# Designing a minibinder against a Fis family transcriptional regulator

The target is a Fis family transcriptional regulator from Burkholderiaceae, possibly a single domain of it. The site is a mostly helical surface where hydrophobic side chains lie among charged ones, and the binder, a 70-residue miniprotein, meets it with two helices.

Target sequence: MKHWAHRLTQSSRRQRAVKTELLPLPKPIRDVLSLEYHLQLEALRAGVGSLMALQSVMRVAIAAGMLSELGYGKPSTGSLGHYEDAANSAFSSGREGRFRFDDEAFRLFAGLLTNHDAQLEAAPVKVIDGIAKRLERHCRAA

Starting binder sequence: VEYLRRLFKRILRRREKSFVSMLKYIKKNSPDGPELDELIEEALEEYKRRMEALEELMEEALEKLEEEEE

Predicted starting complex, target first:
């Protein structure tokens, strides 16, 4: 038999959780995420990017595409194939686990990351959580 | 703030799974060899270091948010 106070407590917690997940990530959280992927891009620009750096910026390209489909951020001027071609070129040219973006690739991904900053500022937390789940499924199926 | 902490841990777990899946794809579709194995191992080690650093920065951000809510 369910207790009346138990229902009221659950309703209050549900209301707070729903309210939080409908708002964008707070700026301190967004800044931590943004710093990470911007640092990976700078490592690639400097010619000291790792395989992780390449995968990190490609993860953003996939996530940003998914967010754009939902109407967040500006439509990218590059397609996923364009980002993939740039990343594959850098991978093929790398030596001893170090990879470099040329100026064209850097500008392409810099535009992507700037757009993703805006996406994180606008998108509700619930949407971000859903994108993370979609991305996991996407990578597993590949 | 507790909701955001749980969300972040869930996101990190999903990122790790995605990273591992992408490494498996590379190994499956690339010529086998010790250079590839070393590259993958180095990538896993770097991933762990970066994720530990990211978690520390995120905890600092969460503590700041808790202070602002107080």
């Amino acid at each position: 038999m369910k207790h009346w106070a138990h229902r009221l407590t659950q309703s209050s917690r549900r209301q707070r959780a729903v309210k939080t997940e409908l708002l964008p990530l707070p700026k301190p959280i967004r800044d931590v995420l943004s710093l990470e992927y911007h640092l990976q891009l700078e490592a690639l620009r400097a010619g000291v990017g790792s395989l992780m750096a390449l995968q990190s910026v490609m993860r953003v390209a996939i996530a940003a595409g998914m967010l754009s489909e939902l109407g967040y951020g500006k439509p990218s001027t590059g397609s996923l194939g364009h980002y993939e071609d740039a990343a594959n070129s850098a991978f093929s040219s790398g030596r001893e686990g170090r990879f470099r973006f040329d100026d064209e690739a850097f500008r392409l991904f810099a535009g992507l990351l700037t757009n993703h900053d805006a996406q994180l500022e606008a998108a509700p937390v619930k949407v971000i959580d859903g994108i993370a789940k979609r991305l996991e499924r996407h990578c597993r199926a590949a | 703030v507790e909701y955001l902490r749980r969300l972040f841990k869930r996101i990190l777990r999903r990122r790790e799974k995605s990273f591992v899946s992408m490494l498996k794809y590379i190994k499956k579709n690339s010529p086998d060899g010790p250079e590839l194995d070393e590259l993958i191992e180095e990538a896993l080690e770097e991933y762990k270091r970066r994720m530990e650093a990211l978690e520390e920065l995120m905890e600092e951000a969460l503590e700041k948010l808790e202070e602002e809510e107080e």

All structures and outcomes here come from computer prediction, not measurement, and real binding may differ. Every mutation is in the binder, and each variant is compared with the baseline, the best design up to that point.

## Around the target's Gln55 and Ile128

What happens when Phe8 to Tyr and Met22 to Asp, in the first helix, are combined with Met51 to Phe in the second?

Result: The variant comes out far behind in the prediction and is discarded. Originally, Met22 rests against the target's Gln55 and Cys139, while Phe8 and Met51 only graze target Leu33 and Met52, respectively. The variant cannot be placed reliably, so its contacts are unknown. Burying a charged aspartate could be costly, but any of the mutations may be responsible.

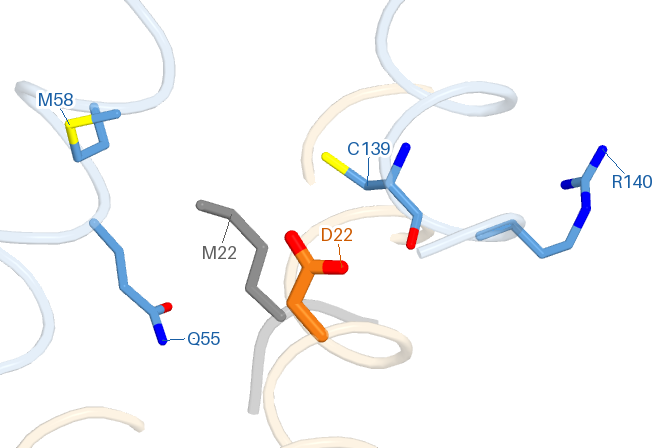
Met22 to Asp, overlaid on the earlier design's pose near target Gln55, Met58 and Cys139, with the old side chain gray, the new one orange and target residues blue. Here and below, any dashes link polar atoms that lie close in one sampled model; the discussion ignores those that don't recur across predictions.

Does the shape of a side chain matter when Ile11, in the first helix, changes to Leu?

Result: The change is predicted to be advantageous, and Leu11 enters the baseline. Isoleucine only brushes the target's Ile128 and Ala132, whereas leucine settles against Ile128. Leucine branches farther from the backbone and favors helices more, which may outweigh the loss of a hydrogen bond between binder Tyr3 and target Glu21.

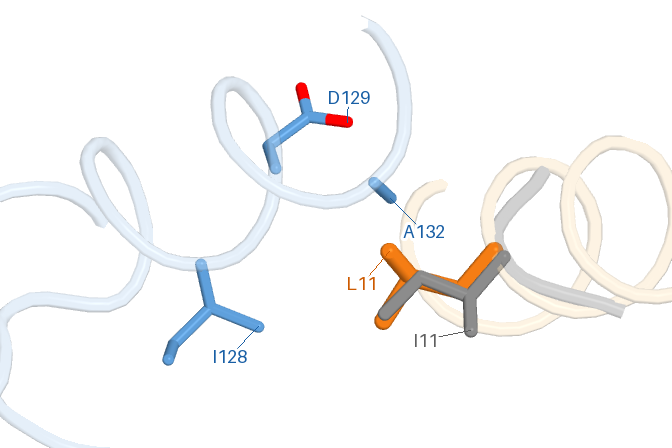
Ile11 to Leu, with target Ile128, Asp129 and Ala132.

What about an aromatic ring farther along that helix, with Met22 to Phe?

Result: This variant is more likely to bind, by the model, and becomes the baseline. Position 22 keeps target Gln55 and exchanges Cys139 for Leu51, while binder Ile26 gains target Phe91. Some contacts near the target's C-terminus disappear, but the ring probably compensates by consolidating a hydrophobic cluster around Leu51.

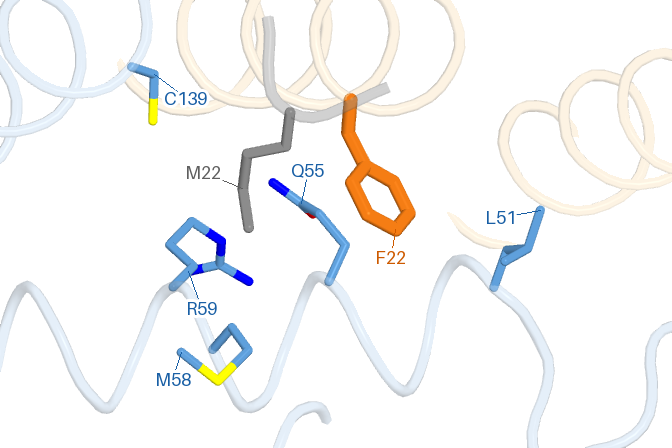
Met22 to Phe, with target Leu51, Gln55 and Cys139.

How does the first helix respond to Lys17 to Ala, Ser18 to Phe and Ser21 to Ala together?

Result: The variant comes out ahead in the prediction, and all three mutations are kept. Ser18 touched only the target's Cys139, but Phe18 also reaches Gln55, Met58, Arg59 and Ile62. Ala17 replaces a salt bridge to target Glu136 with simple contact, and Ala21 meets Cys139 where serine had no steady partner. A ring filling a largely nonpolar pocket is a plausible explanation, though this variant cannot separate the contributions.

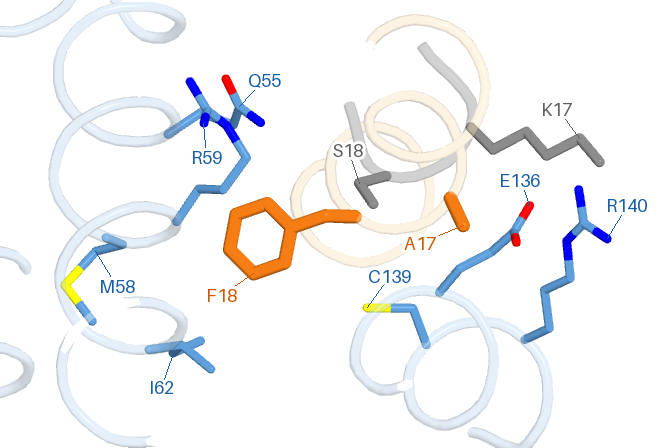
Ser18 to Phe and Lys17 to Ala, with target Gln55, Met58, Arg59, Ile62, Glu136 and Cys139.

## Around the target's Leu51 and Met52

What does a large ring do in the second helix, with Ala43 to Trp?

Result: It is predicted to be severely damaging, so Ala43 stays. Alanine lies against target Leu51, and tryptophan adds Gly97 and Phe99. Meanwhile, binder Leu11, Ala17 and Phe18 lose their contacts with target Ile128, Glu136 and Met58, respectively. The bulk may shift the whole binder, costing more than the new contacts provide.

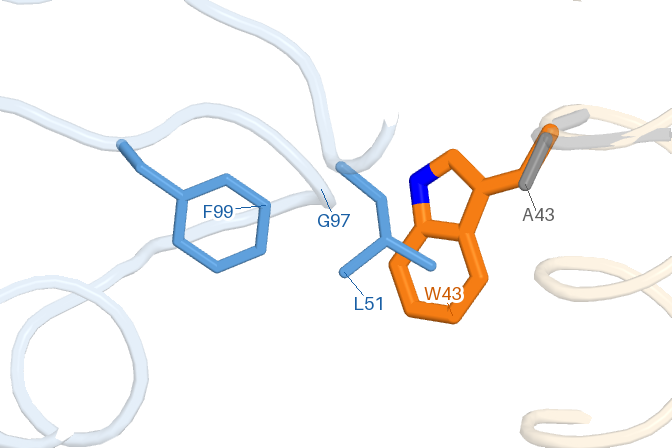
Ala43 to Trp, with target Leu51, Gly97 and Phe99.

And a more moderate enlargement, Ala43 to Leu?

Result: This variant is also far less likely to bind, by the model, and is dropped. Leucine still touches target Leu51, but binder Leu39 comes away from both Leu51 and Phe91, even as binder Ser30 reaches Phe91. The two substitutions together suggest that position 43 has little spare room.

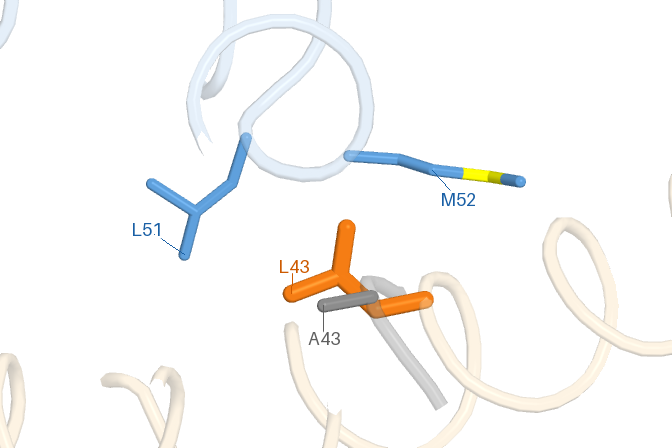
Ala43 to Leu, with target Leu51 and Met52.

What follows from combining Leu4 to Met, Leu11 to Lys and Phe22 to Met, all in the first helix?

Result: The prediction puts this variant far behind, and the baseline stands. Met4 touches target Pro26 just as leucine did. Lys11 leaves target Ile128 for Leu33 and brings its positive charge close to Arg59. Met22 retains target Gln55 but gives up Leu51 and Leu54. Charge repulsion and the missing ring are both plausible causes, but neither is isolated here.

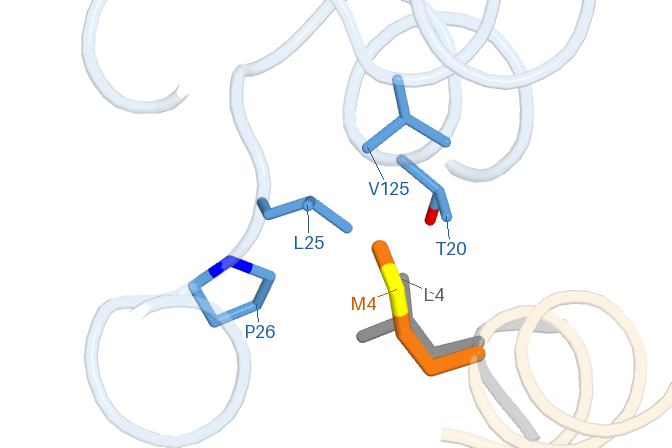
Leu4 to Met, with target Thr20, Leu25, Pro26 and Val125.

What does removing a charge from the second helix, Arg50 to Met, accomplish?

Result: The mutation is predicted to be tolerated, without benefit, so Arg50 remains. Both side chains lie against target Met52, and methionine also touches Glu36. The long aliphatic portion they share may matter more than the charge.

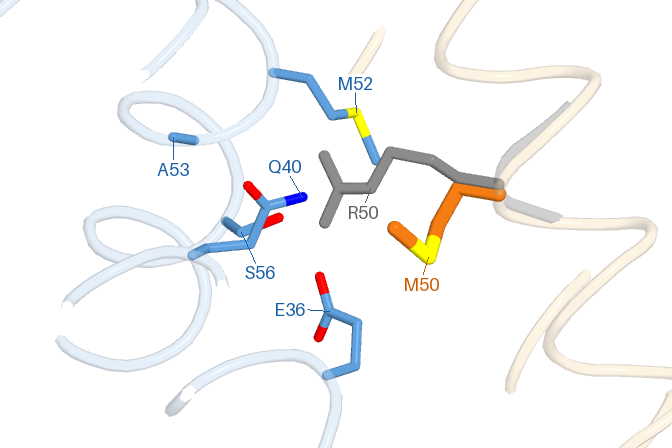
Arg50 to Met, with target Glu36 and Met52.

## Along the first helix

How much difference does a hydroxyl make, in Phe18 to Tyr?

Result: It is predicted to be highly damaging, and Phe18 is retained. Tyrosine keeps target Gln55, Arg59, Ile62 and Cys139 but loses Met58. Binder Leu11 also parts from target Ile128, and binder Phe22 from Leu54. The pocket probably lacks the space or the hydrogen-bonding partner that a buried hydroxyl needs.

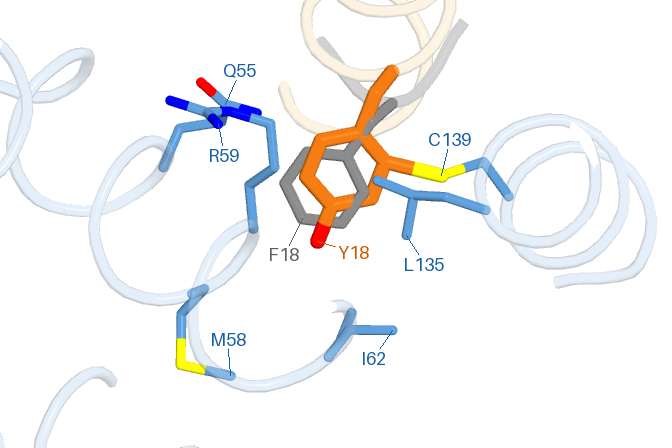
Phe18 to Tyr, with target Gln55, Met58, Arg59, Ile62 and Cys139.

What happens at the start of the helix with Tyr3 to Pro?

Result: The variant comes out ahead in the prediction, and Pro3 is carried forward. Tyrosine lay against target Thr20, Glu21 and Val125, whereas proline has no steady partner in this variant. Elsewhere, binder Leu39 gains target Phe99 and binder Ala43 loses Leu51. These contacts do not explain the gain, although proline often suits the first turn of a helix.

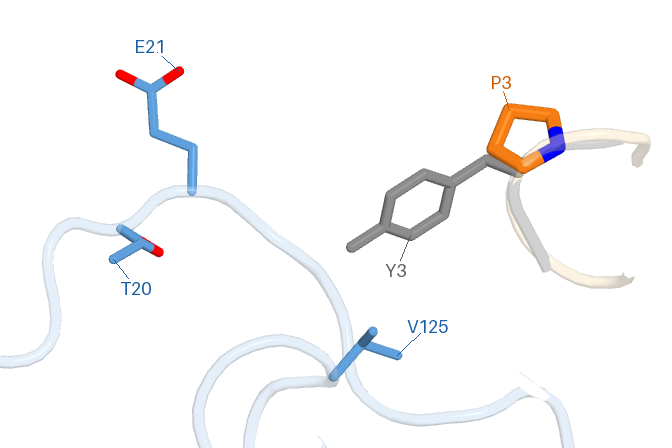
Tyr3 to Pro, with target Thr20, Glu21 and Val125.

What is the effect of shortening a charged side chain, Arg14 to Ala?

Result: By the model, the variant is more likely to bind, making it the new baseline. Arginine formed salt bridges with target Asp129 and Glu136 and touched Ala132 and Lys133; alanine keeps only Ala132. Binder Leu7 now reaches target Leu25 and Ile128, while binder Leu11 loses Ile128, and Pro3 meets target Thr20. A small residue may let the helix seat better, and exposed salt bridges often contribute little because water competes for the charges.

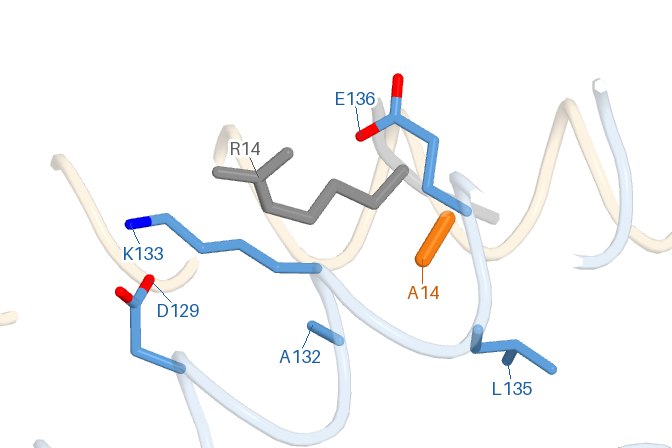
Arg14 to Ala, with target Asp129, Ala132, Lys133 and Glu136.

## Across both helices

Does reversing a charge in the second helix, Glu42 to Arg, change anything?

Result: The prediction is essentially level, and Glu42 stays. Glutamate has no steady target partner, while arginine forms a hydrogen bond to the backbone of target Glu96. That bond may be too exposed to add much.

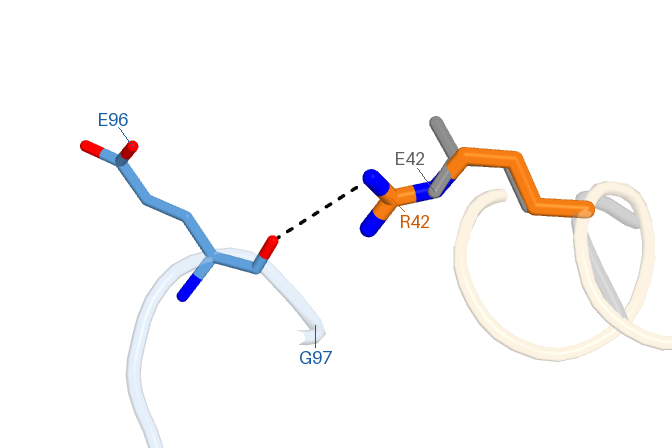
Glu42 to Arg, with target Glu96 and Gly97.

What about trimming Leu23 to Val in the first helix?

Result: This is predicted to be neutral and is not adopted. Leucine only skims target Leu51, and valine makes no lasting contact, so there was probably little to lose.

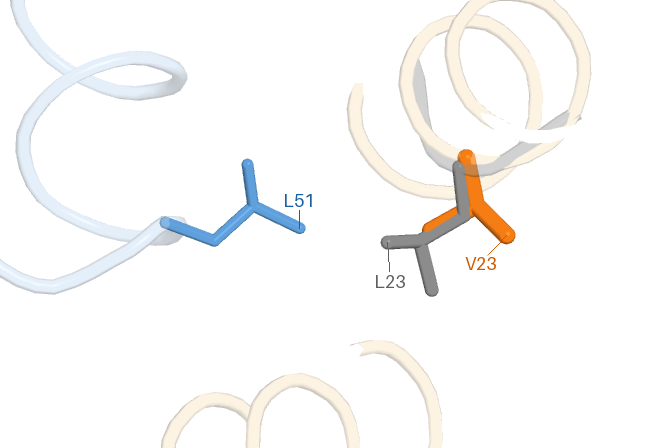
Leu23 to Val, with target Leu51.

How does Ala61 to Val fare, late in the second helix?

Result: The variant is about as likely to bind as the baseline, by the model, so Ala61 is kept. Either residue touches target Pro28. With valine, binder Leu62 loses target Ile29 and binder Leu65 loses Pro28, while binder Leu4 gains Ile29. The extra bulk seems to redistribute contacts without improving the fit.

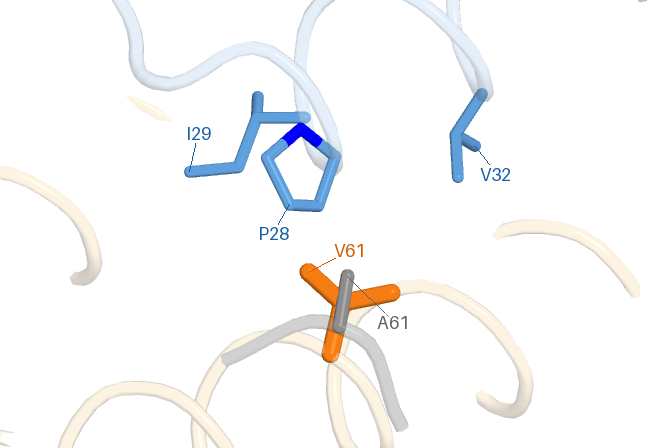
Ala61 to Val, with target Pro28, Ile29 and Val32.

What happens when Arg15, in the first helix, changes to Asn?

Result: The mutation is predicted to be tolerated but no better, leaving Arg15 in place. Arginine forms a salt bridge with target Glu36 but sits near the like-charged Arg59. Asparagine gives up the bridge and hydrogen-bonds to Arg59 instead. The lost attraction and the relieved repulsion may roughly cancel.

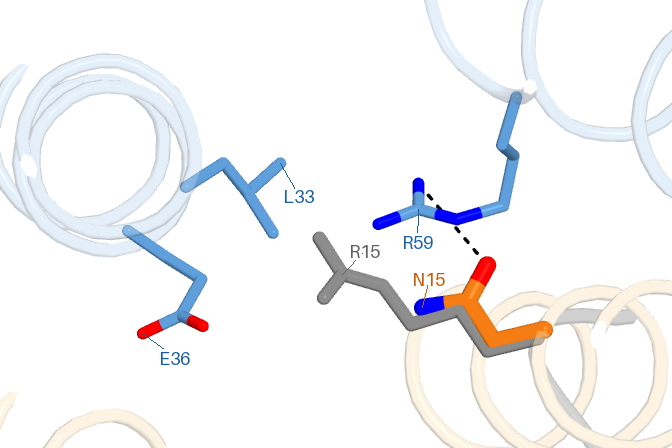
Arg15 to Asn, with target Glu36 and Arg59.

And what if Ala21 goes back to Ser?

Result: The variant comes out even in the prediction, and Ala21 remains. Both small side chains touch target Cys139. This suggests that the earlier triple mutation owed its gain mainly to position 18, position 17 or both.

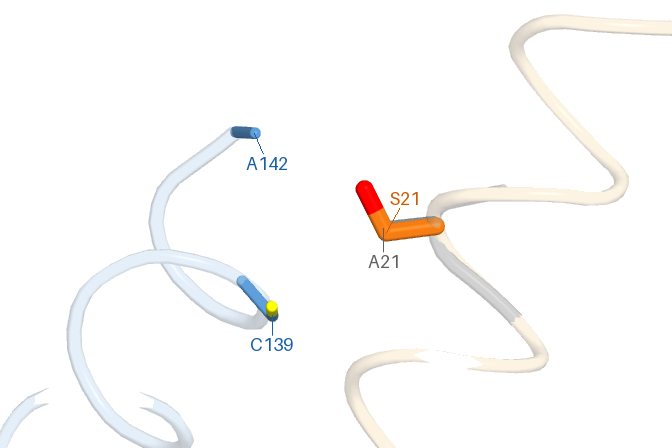
Ala21 to Ser, with target Cys139 and Ala142.

## The complex as a whole

The best design carries Tyr3 to Pro, Ile11 to Leu, Arg14 to Ala, Lys17 to Ala, Ser18 to Phe, Ser21 to Ala and Met22 to Phe. It comes out far ahead of the start in the prediction, with a confidently modelled interface.

Final binder sequence: VEPLRRLFKRLLRAREAFFVAFLKYIKKNSPDGPELDELIEEALEEYKRRMEALEELMEEALEKLEEEEE

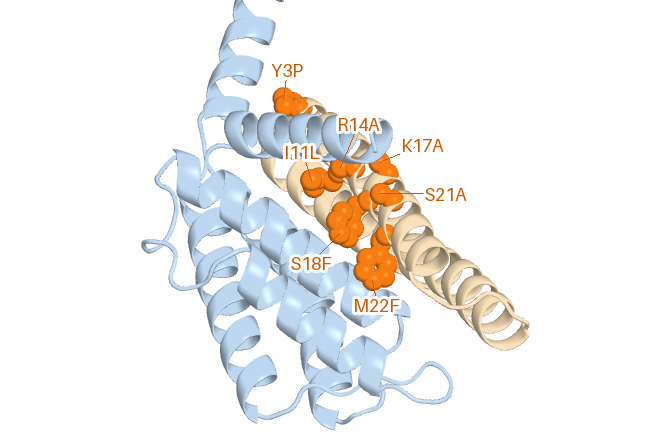
The whole final complex, with the target pale blue, the binder pale orange and side chains that differ from the start as orange spheres.

## What this target wants from a binder

The predictions favor a hydrophobic center on the first helix: Phe18 against the target's Met58, Ile62 and Cys139, and Phe22 against its Leu51, Leu54 and Gln55. They also favor leucine at binder position 11, which ends up against target Leu33, alanine at 14 facing target Ala132, and proline at 3.

Nonpolar residues extend the modelled interface on either side. Binder Ile26 and Leu39 meet target Leu51 and Phe91, while binder Leu57, Met58, Leu62 and Leu65 cover the patch formed by target Pro26, Pro28, Ile29, Val32 and Leu33. Binder positions 15, 21, 23, 42, 50 and 61 accept the substitutions tried without predicted gain.

The predictions argue against a hydroxyl on the ring at 18, against bulk at 43 and, less certainly, against charges at 11 or 22. Overall, they favor a close nonpolar fit over additional polar contacts.